Q: What surface of the target does this binder cover?

A: The target is the energy transducer TonB from Nitrospira, possibly a single domain of it. A 69-residue minibinder lays two helices against one TonB helix and the segments beside it, covering a hydrophobic patch bordered by charged and polar groups. All structures and binding effects described here are predicted by computation, and none is measured in a laboratory.

Q: The target sequence is: MPSIRESIRLVNRPTPRAREAIVSRILHADYGWLAEMLFAKVEQSKRYPTFAKSRRWQGNVMLQAVIHEDGSISDITIVTPSGHSILDLDAVALLEQASPVQLKYPLGQSHVVVHIPIGYRLE

The starting binder is: DKREIYREFVRMFRFLMDHVKDPELLEKVIQLMLAFRKARSRGGSEEELKEFLKEFGELYKEVKRRERQ

Structure prediction before any mutation:
Amino acid sequence: MPSIRESIRLVNRPTPRAREAIVSRILHADYGWLAEMLFAKVEQSKRYPTFAKSRRWQGNVMLQAVIHEDGSISDITIVTPSGHSILDLDAVALLEQASPVQLKYPLGQSHVVVHIPIGYRLE
Amino acid sequence: DKREIYREFVRMFRFLMDHVKDPELLEKVIQLMLAFRKARSRGGSEEELKEFLKEFGELYKEVKRRERQ
């Protein structure tokens, strides 16, 4: 499974003021710290829904969400469904429960739009 | 407030996903979650969202009652 850090990408790039953009890029420009915080919060609560596990349903859900400067997560939508509603809705609930995240560093803008993959795989 | 309502709804939803074994009851849980999300996305009032929470609470009570059998 690919690292969630490498899979979380900025989808919508607001146009920051040039000076603020330079500072953001010098200090924390790749948002790797945000990806790690989101990954940790999601993994903390992640579990396989019982019915889906019994049916051996697997899949990947791609979510889109808005991360705000105060760490709140909003506007969670399913960009790519897994093929099973129970997995999709569990992924949504997972991300909702991760809100708010305690931001380690400023975002450098009011919000960022991210894509977040959540994988359900049986071993 | 609406955040608190949504937080409670999500908490109950995850409990039900862990405990419901009956496929018909699980389908009701899923449909209610989908309906709640739809109402929220169209700007549903706090009162409307509370009605969903009340209905979900009845389903939660029913699940707990069935688990005693």

How do they meet?

A: Binder Val10, Phe13, Met17 and Met33 cover a strip that includes target Ile86, Leu89 and Ala93. Around it, binder Arg14, Asp18 and Arg40 form salt bridges with target Asp90, Arg47 and Glu96, respectively. Every swap is in the binder, and each design is built on and compared with the baseline, the best design so far.

Q: Is predicted binding diminished by swapping Leu34 to Ile?

A: No, it is about the same, and Leu34 stays. From the binder's second helix, leucine rests on target Leu89, while isoleucine only grazes it. That contact seems to contribute little.

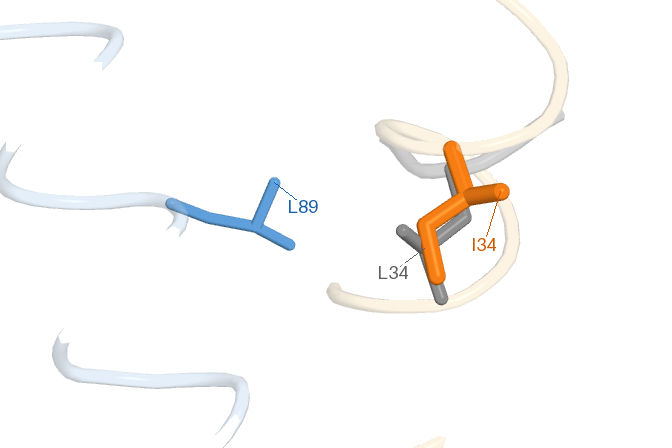
Leu34 to Ile near target Leu89, with the old side chain gray, the new one orange and target residues blue. Dashes in these pictures mark polar contacts in a single prediction; the text goes by what most predictions agree on, which may be fewer bonds.

Q: In what direction, if any, does Met33 to Phe move binding?

A: Predicted binding stays put, as does the baseline. Either side chain lies against target Leu89 from the second helix. Binder Met17 gains a backbone hydrogen bond with target Thr50, and binder Lys21 settles against that threonine, without evident benefit.

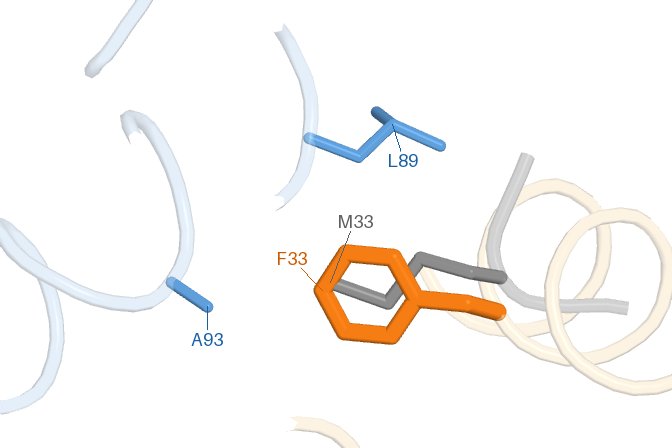
Met33 to Phe beside target Leu89 and Ala93.

Q: How does Arg11 to Glu stack up against the baseline?

A: Roughly level in predicted binding, so Arg11 remains. This first-helix position only brushes target Gln97 with either residue, which may be why reversing its charge matters so little.

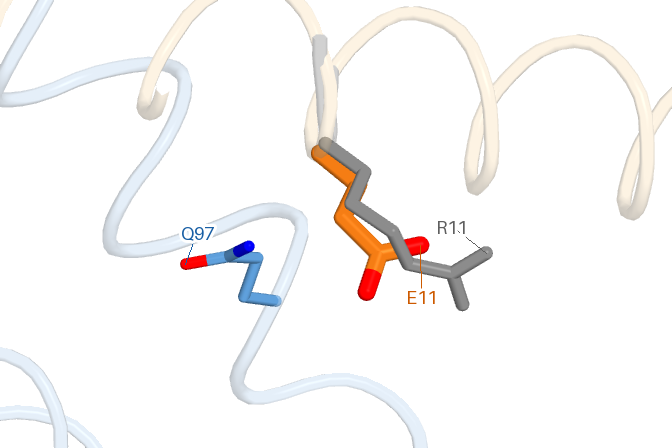
Arg11 to Glu near target Gln97.

Q: How does a design with Tyr6 to Trp and Phe13 to Leu compare in affinity?

A: It is predicted to fall far short and is dropped. In the baseline's first helix, Tyr6 hydrogen-bonds to target Glu96, and Phe13 covers target Leu89 and Ala93. The new design cannot be placed reliably on TonB, so its contacts offer no explanation, and neither swap can be singled out.

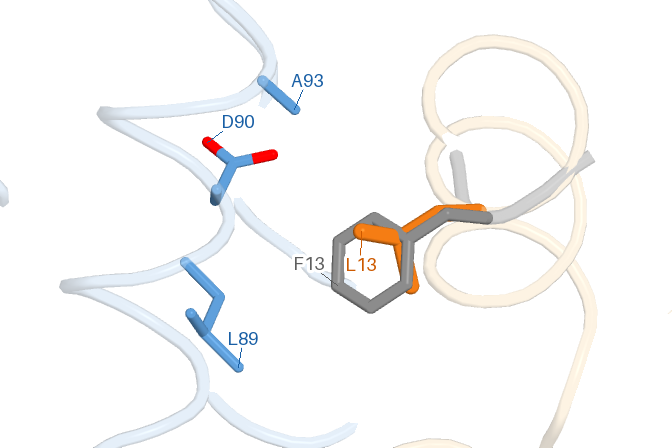
Phe13 to Leu with target Leu89, Asp90 and Ala93.

Q: Do Tyr6 to Leu and Arg14 to Trp together strengthen or weaken the complex?

A: They greatly weaken it in the prediction, and the baseline stands. Arg14, on the first helix, normally pairs with target Asp90 and hydrogen-bonds to target Gln97 and the Ser45 backbone. Tryptophan lacks its charge, and leucine lacks the hydroxyl of Tyr6. Those losses could matter, but no dependable bound arrangement emerges to confirm it.

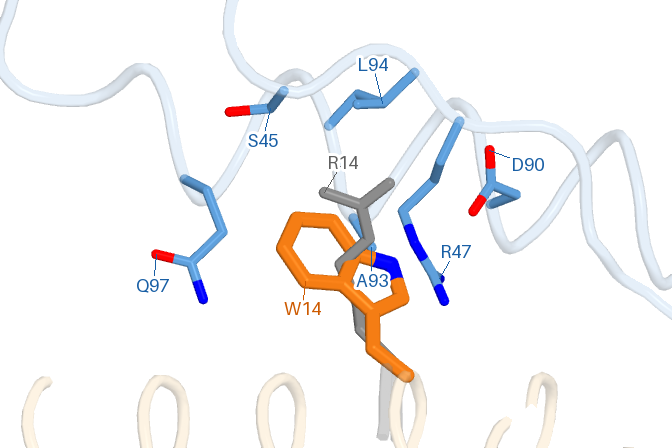
Arg14 to Trp among target Ser45, Arg47, Asp90 and Gln97.

Q: Is binding diminished with Tyr6 to Lys?

A: No, predicted binding is enhanced, and this becomes the baseline. Lysine still lies against target Glu96 but replaces tyrosine's hydrogen bond with a salt bridge. Binder Met17 and Lys21 also gain contacts with target Thr50. Since those appear with Phe33 too, to no advantage, the charge pairing is the likelier cause.

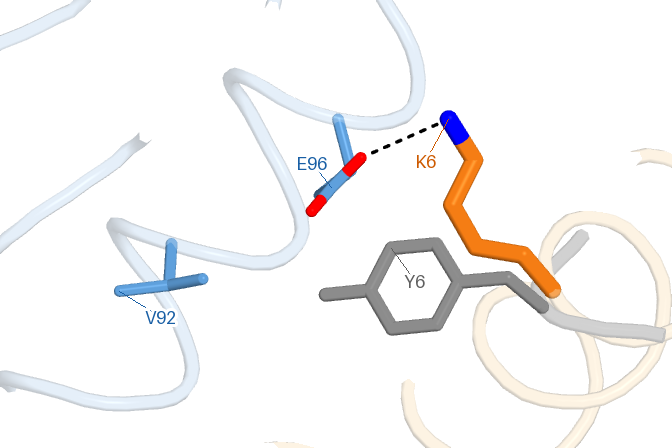
Tyr6 to Lys beside target Val92 and Glu96.

Q: Which way, if any, does Leu26 to Val move binding?

A: Upward, by the prediction, so Val26 joins Lys6 in the baseline. Early in the second helix, leucine touches target Phe51 and Ile86, while valine keeps only Phe51. The smaller side chain may fit more comfortably, but the contacts alone do not explain the gain.

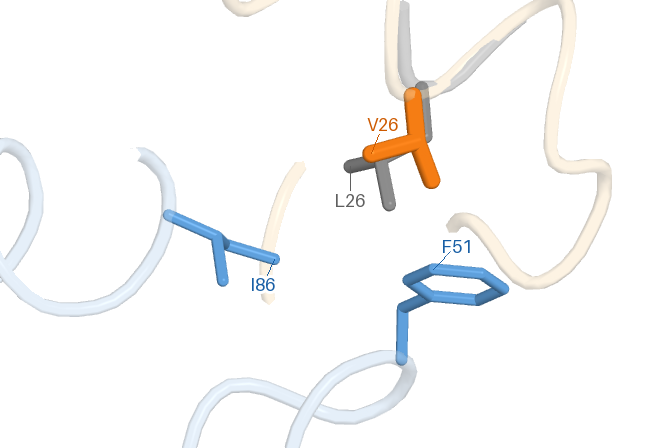
Leu26 to Val with target Phe51 and Ile86.

Q: How does Arg14 to Asn with Ile30 to Val stack up?

A: Far behind in predicted binding, so neither is kept. Asn14 retains a hydrogen bond to target Gln97 but loses arginine's other contacts, including the salt bridge to target Asp90. Binder Val10 also leaves target Ala93. Position 30, on the second helix, still touches target Ile86 and Leu89, so suspicion falls on Asn14, though the pair does not isolate it.

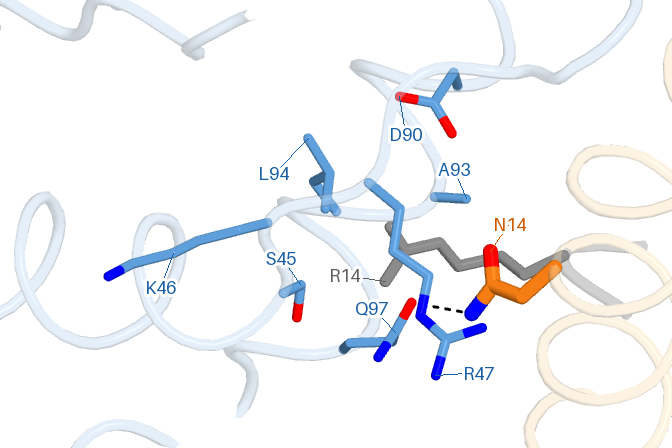
Arg14 to Asn among target Ser45, Asp90, Leu94 and Gln97.

Q: How does Leu34 to Trp compare with the baseline in affinity?

A: The predictions match closely, and leucine stays. Tryptophan keeps the contact with target Leu89 and also reaches target Ile78, but covering more surface here brings no apparent reward.

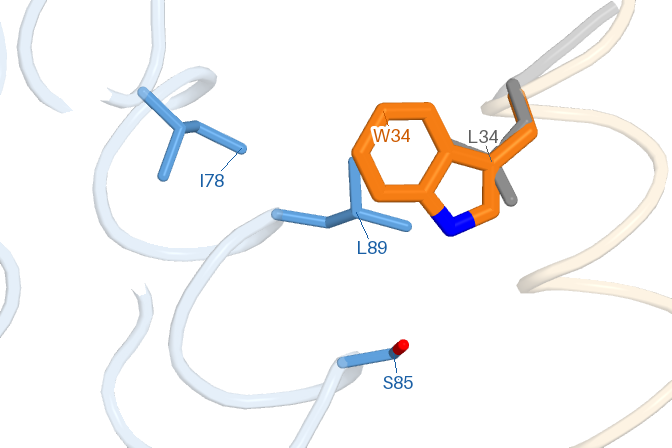
Leu34 to Trp near target Ile78, Ser85 and Leu89.

Q: Does combining Lys21 to Tyr with Arg37 to Met strengthen or weaken the complex?

A: It weakens the modelled complex and is set aside. Position 21, in the binder's loop, touches target Thr50 either way. On the second helix, Met37 keeps target Val92 and adds Leu89, but loses arginine's hydrogen bond to the target's Ile76 backbone. That bond may be worth more than the added packing, although Tyr21 could also contribute.

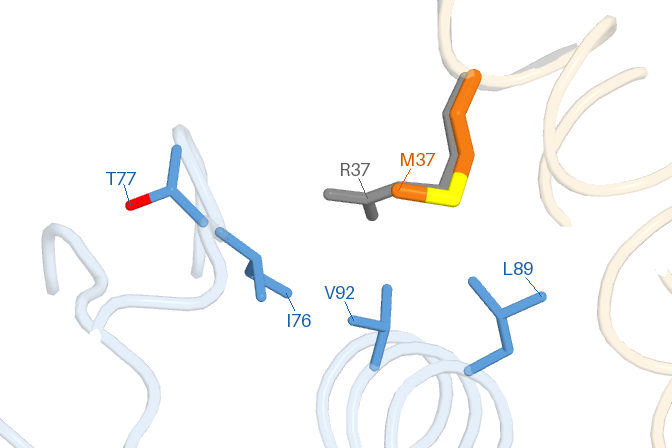
Arg37 to Met with target Ile76, Thr77, Leu89 and Val92.

Q: Is binding diminished by Val10 to Ile plus Ile30 to Leu?

A: No, it is predicted to improve, and both enter the baseline. Ile10, on the first helix, meets target Ala93, Glu96 and Gln97 just as valine does, and Leu30 keeps target Ile86 and Leu89. With the same partners, a snugger fit is a plausible reason, from either swap or both.

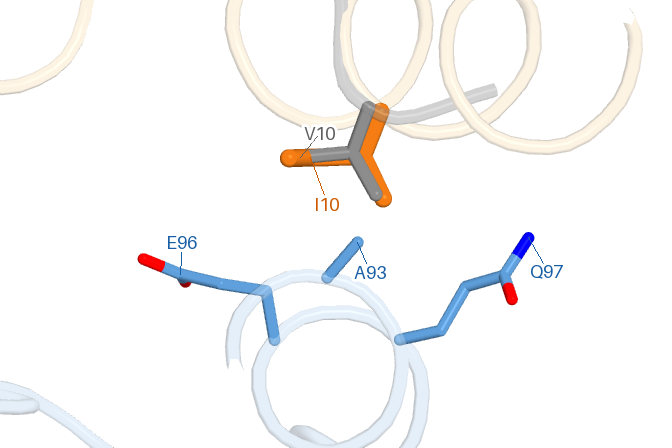
Val10 to Ile beside target Ala93, Glu96 and Gln97.

Q: In what direction, if any, do Arg11 to Pro and Gln31 to Ser move binding?

A: Downward in the prediction, so the baseline holds. Position 11 scarcely reaches target Gln97 before or after, and position 31 has no consistent target contact. The cause may lie within the binder, since proline disrupts helical hydrogen bonding and serine favors helices less than glutamine does.

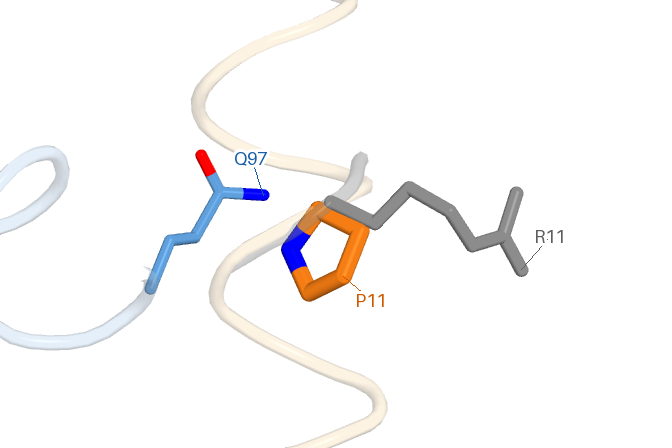
Arg11 to Pro near target Gln97.

Q: How does His19 to Ile with Met33 to Phe stack up?

A: About level in computed binding, and neither is adopted. Position 19, at the end of the first helix, only skims target Thr50 with either residue. Phe33 adds target Val92 to methionine's contacts with Leu89 and Ala93, so the ring again seems tolerated without helping.

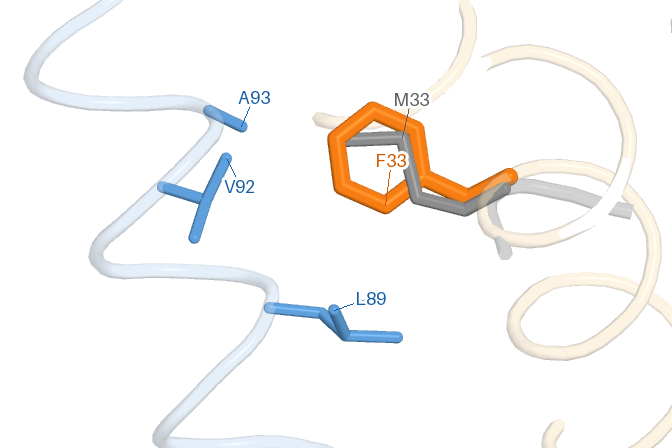
Met33 to Phe with target Leu89, Val92 and Ala93.

Q: How does the affinity compare for Val20 to Ala together with Met33 to Leu?

A: It is predicted to fall far below the baseline, which stays. In the loop, Val20 lightly touches target Thr50 and Phe51, and alanine grazes only Phe51. Leu33 keeps target Leu89 but loses Ala93, and binder Arg14 stops packing against target Gln97. These modest changes do not fully explain so large a drop. A less well supported loop may contribute, but the swaps cannot be separated.

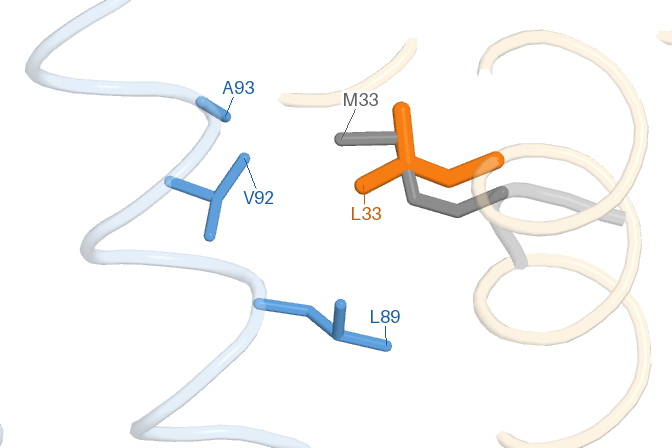
Met33 to Leu with target Leu89, Val92 and Ala93.

Q: Does Arg11 to Pro alone strengthen or weaken the complex?

A: It weakens the predicted complex, so Arg11 stays. The faint contact with target Gln97 is unchanged, and proline evidently does harm without Ser31. Because glutamate is tolerated here, a disturbed first helix is a better explanation than the loss of positive charge.

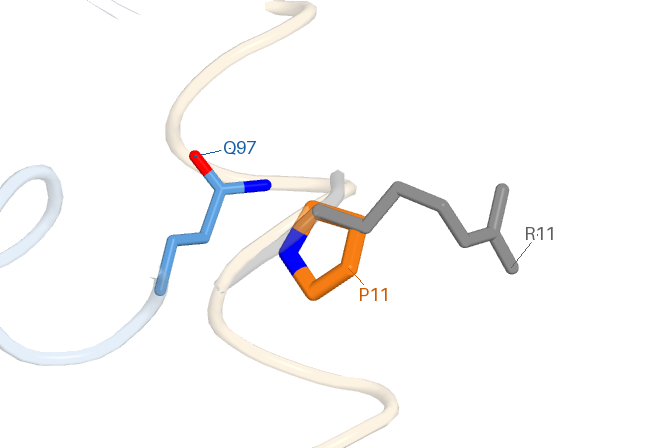
Arg11 to Pro beside target Gln97.

Q: Is binding diminished by Arg14 to Trp on its own?

A: Yes, predicted binding is diminished, and arginine is retained. Tryptophan lies against target Ser45, Arg47, Ala93, Leu94 and Gln97, but the salt bridge to Asp90 and the hydrogen bonds to Ser45 and Gln97 disappear. Binder Lys6 gains a hydrogen bond to the target's Glu96 backbone, while binder Lys21 leaves target Thr50. Bulk apparently cannot replace arginine's polar network.

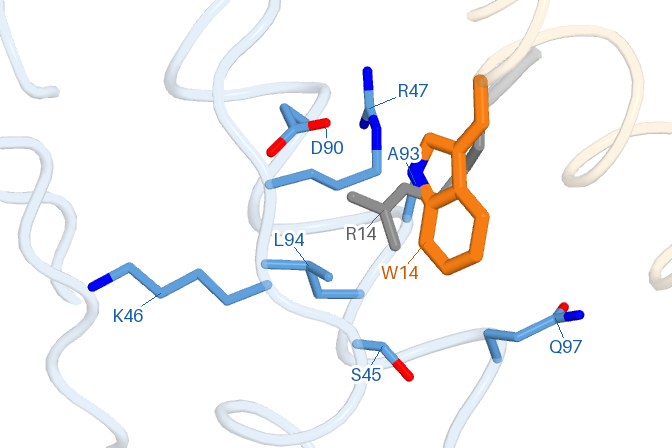
Arg14 to Trp among target Ser45, Arg47, Asp90, Leu94 and Gln97.

Q: Which way, if any, does Leu34 to Arg move binding?

A: Neither way in the prediction, and the baseline is unchanged. Arginine trades packing against target Leu89 for a hydrogen bond to target Ser85. Together with the isoleucine and tryptophan results, this suggests a permissive position at the edge of the interface.

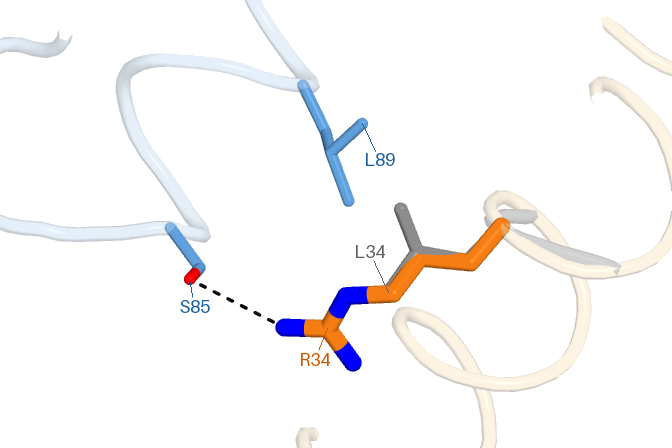
Leu34 to Arg near target Ser85 and Leu89.

Q: Which design is best overall?

A: The one carrying Tyr6 to Lys, Val10 to Ile, Leu26 to Val and Ile30 to Leu. It is predicted to bind far better than the start, with a confidently modelled interface. Its sequence is: DKREIKREFIRMFRFLMDHVKDPELVEKVLQLMLAFRKARSRGGSEEELKEFLKEFGELYKEVKRRERQ

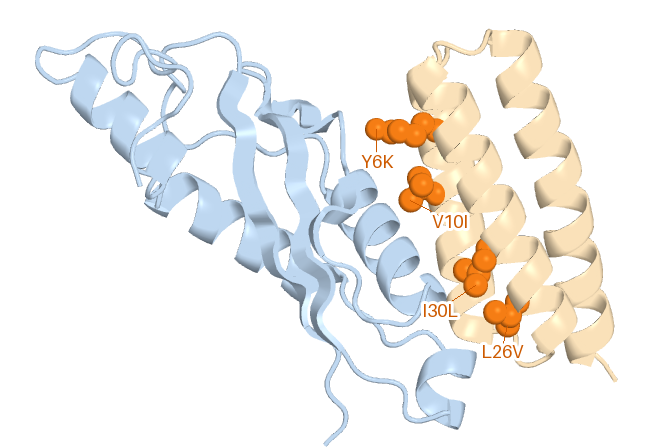
The final complex, with the target pale blue, the binder pale orange and side chains that differ from the start as orange spheres.

Q: What does this target want from a binder?

A: The predictions favor a well-fitted hydrophobic center. Binder Ile10, Phe13, Met17, Leu30 and Met33 cover target Ile86, Leu89 and Ala93, with Ile10 and Leu30 supported only as a pair and phenylalanine also acceptable at position 33. Against target Phe51, valine is preferred to leucine at binder position 26.

Around that center, they favor complementary charges and hydrogen bonds. Binder Lys6 pairs with target Glu96, and binder Arg14 links target Asp90, Ser45 and Gln97. Binder Arg37 appears useful against the target's Ile76 backbone. Binder Asp18 and Arg40 keep their salt bridges to target Arg47 and Glu96, though no swap tests them.

The predictions disfavor proline at binder position 11 and trading Arg14 for uncharged bulk. They also disfavor Trp6 with Leu13, Asn14 with Val30, Tyr21 with Met37, and Ala20 with Leu33, without settling which member of each pair is responsible. Binder position 34 accepts varied side chains, but its new contacts bring no predicted gain.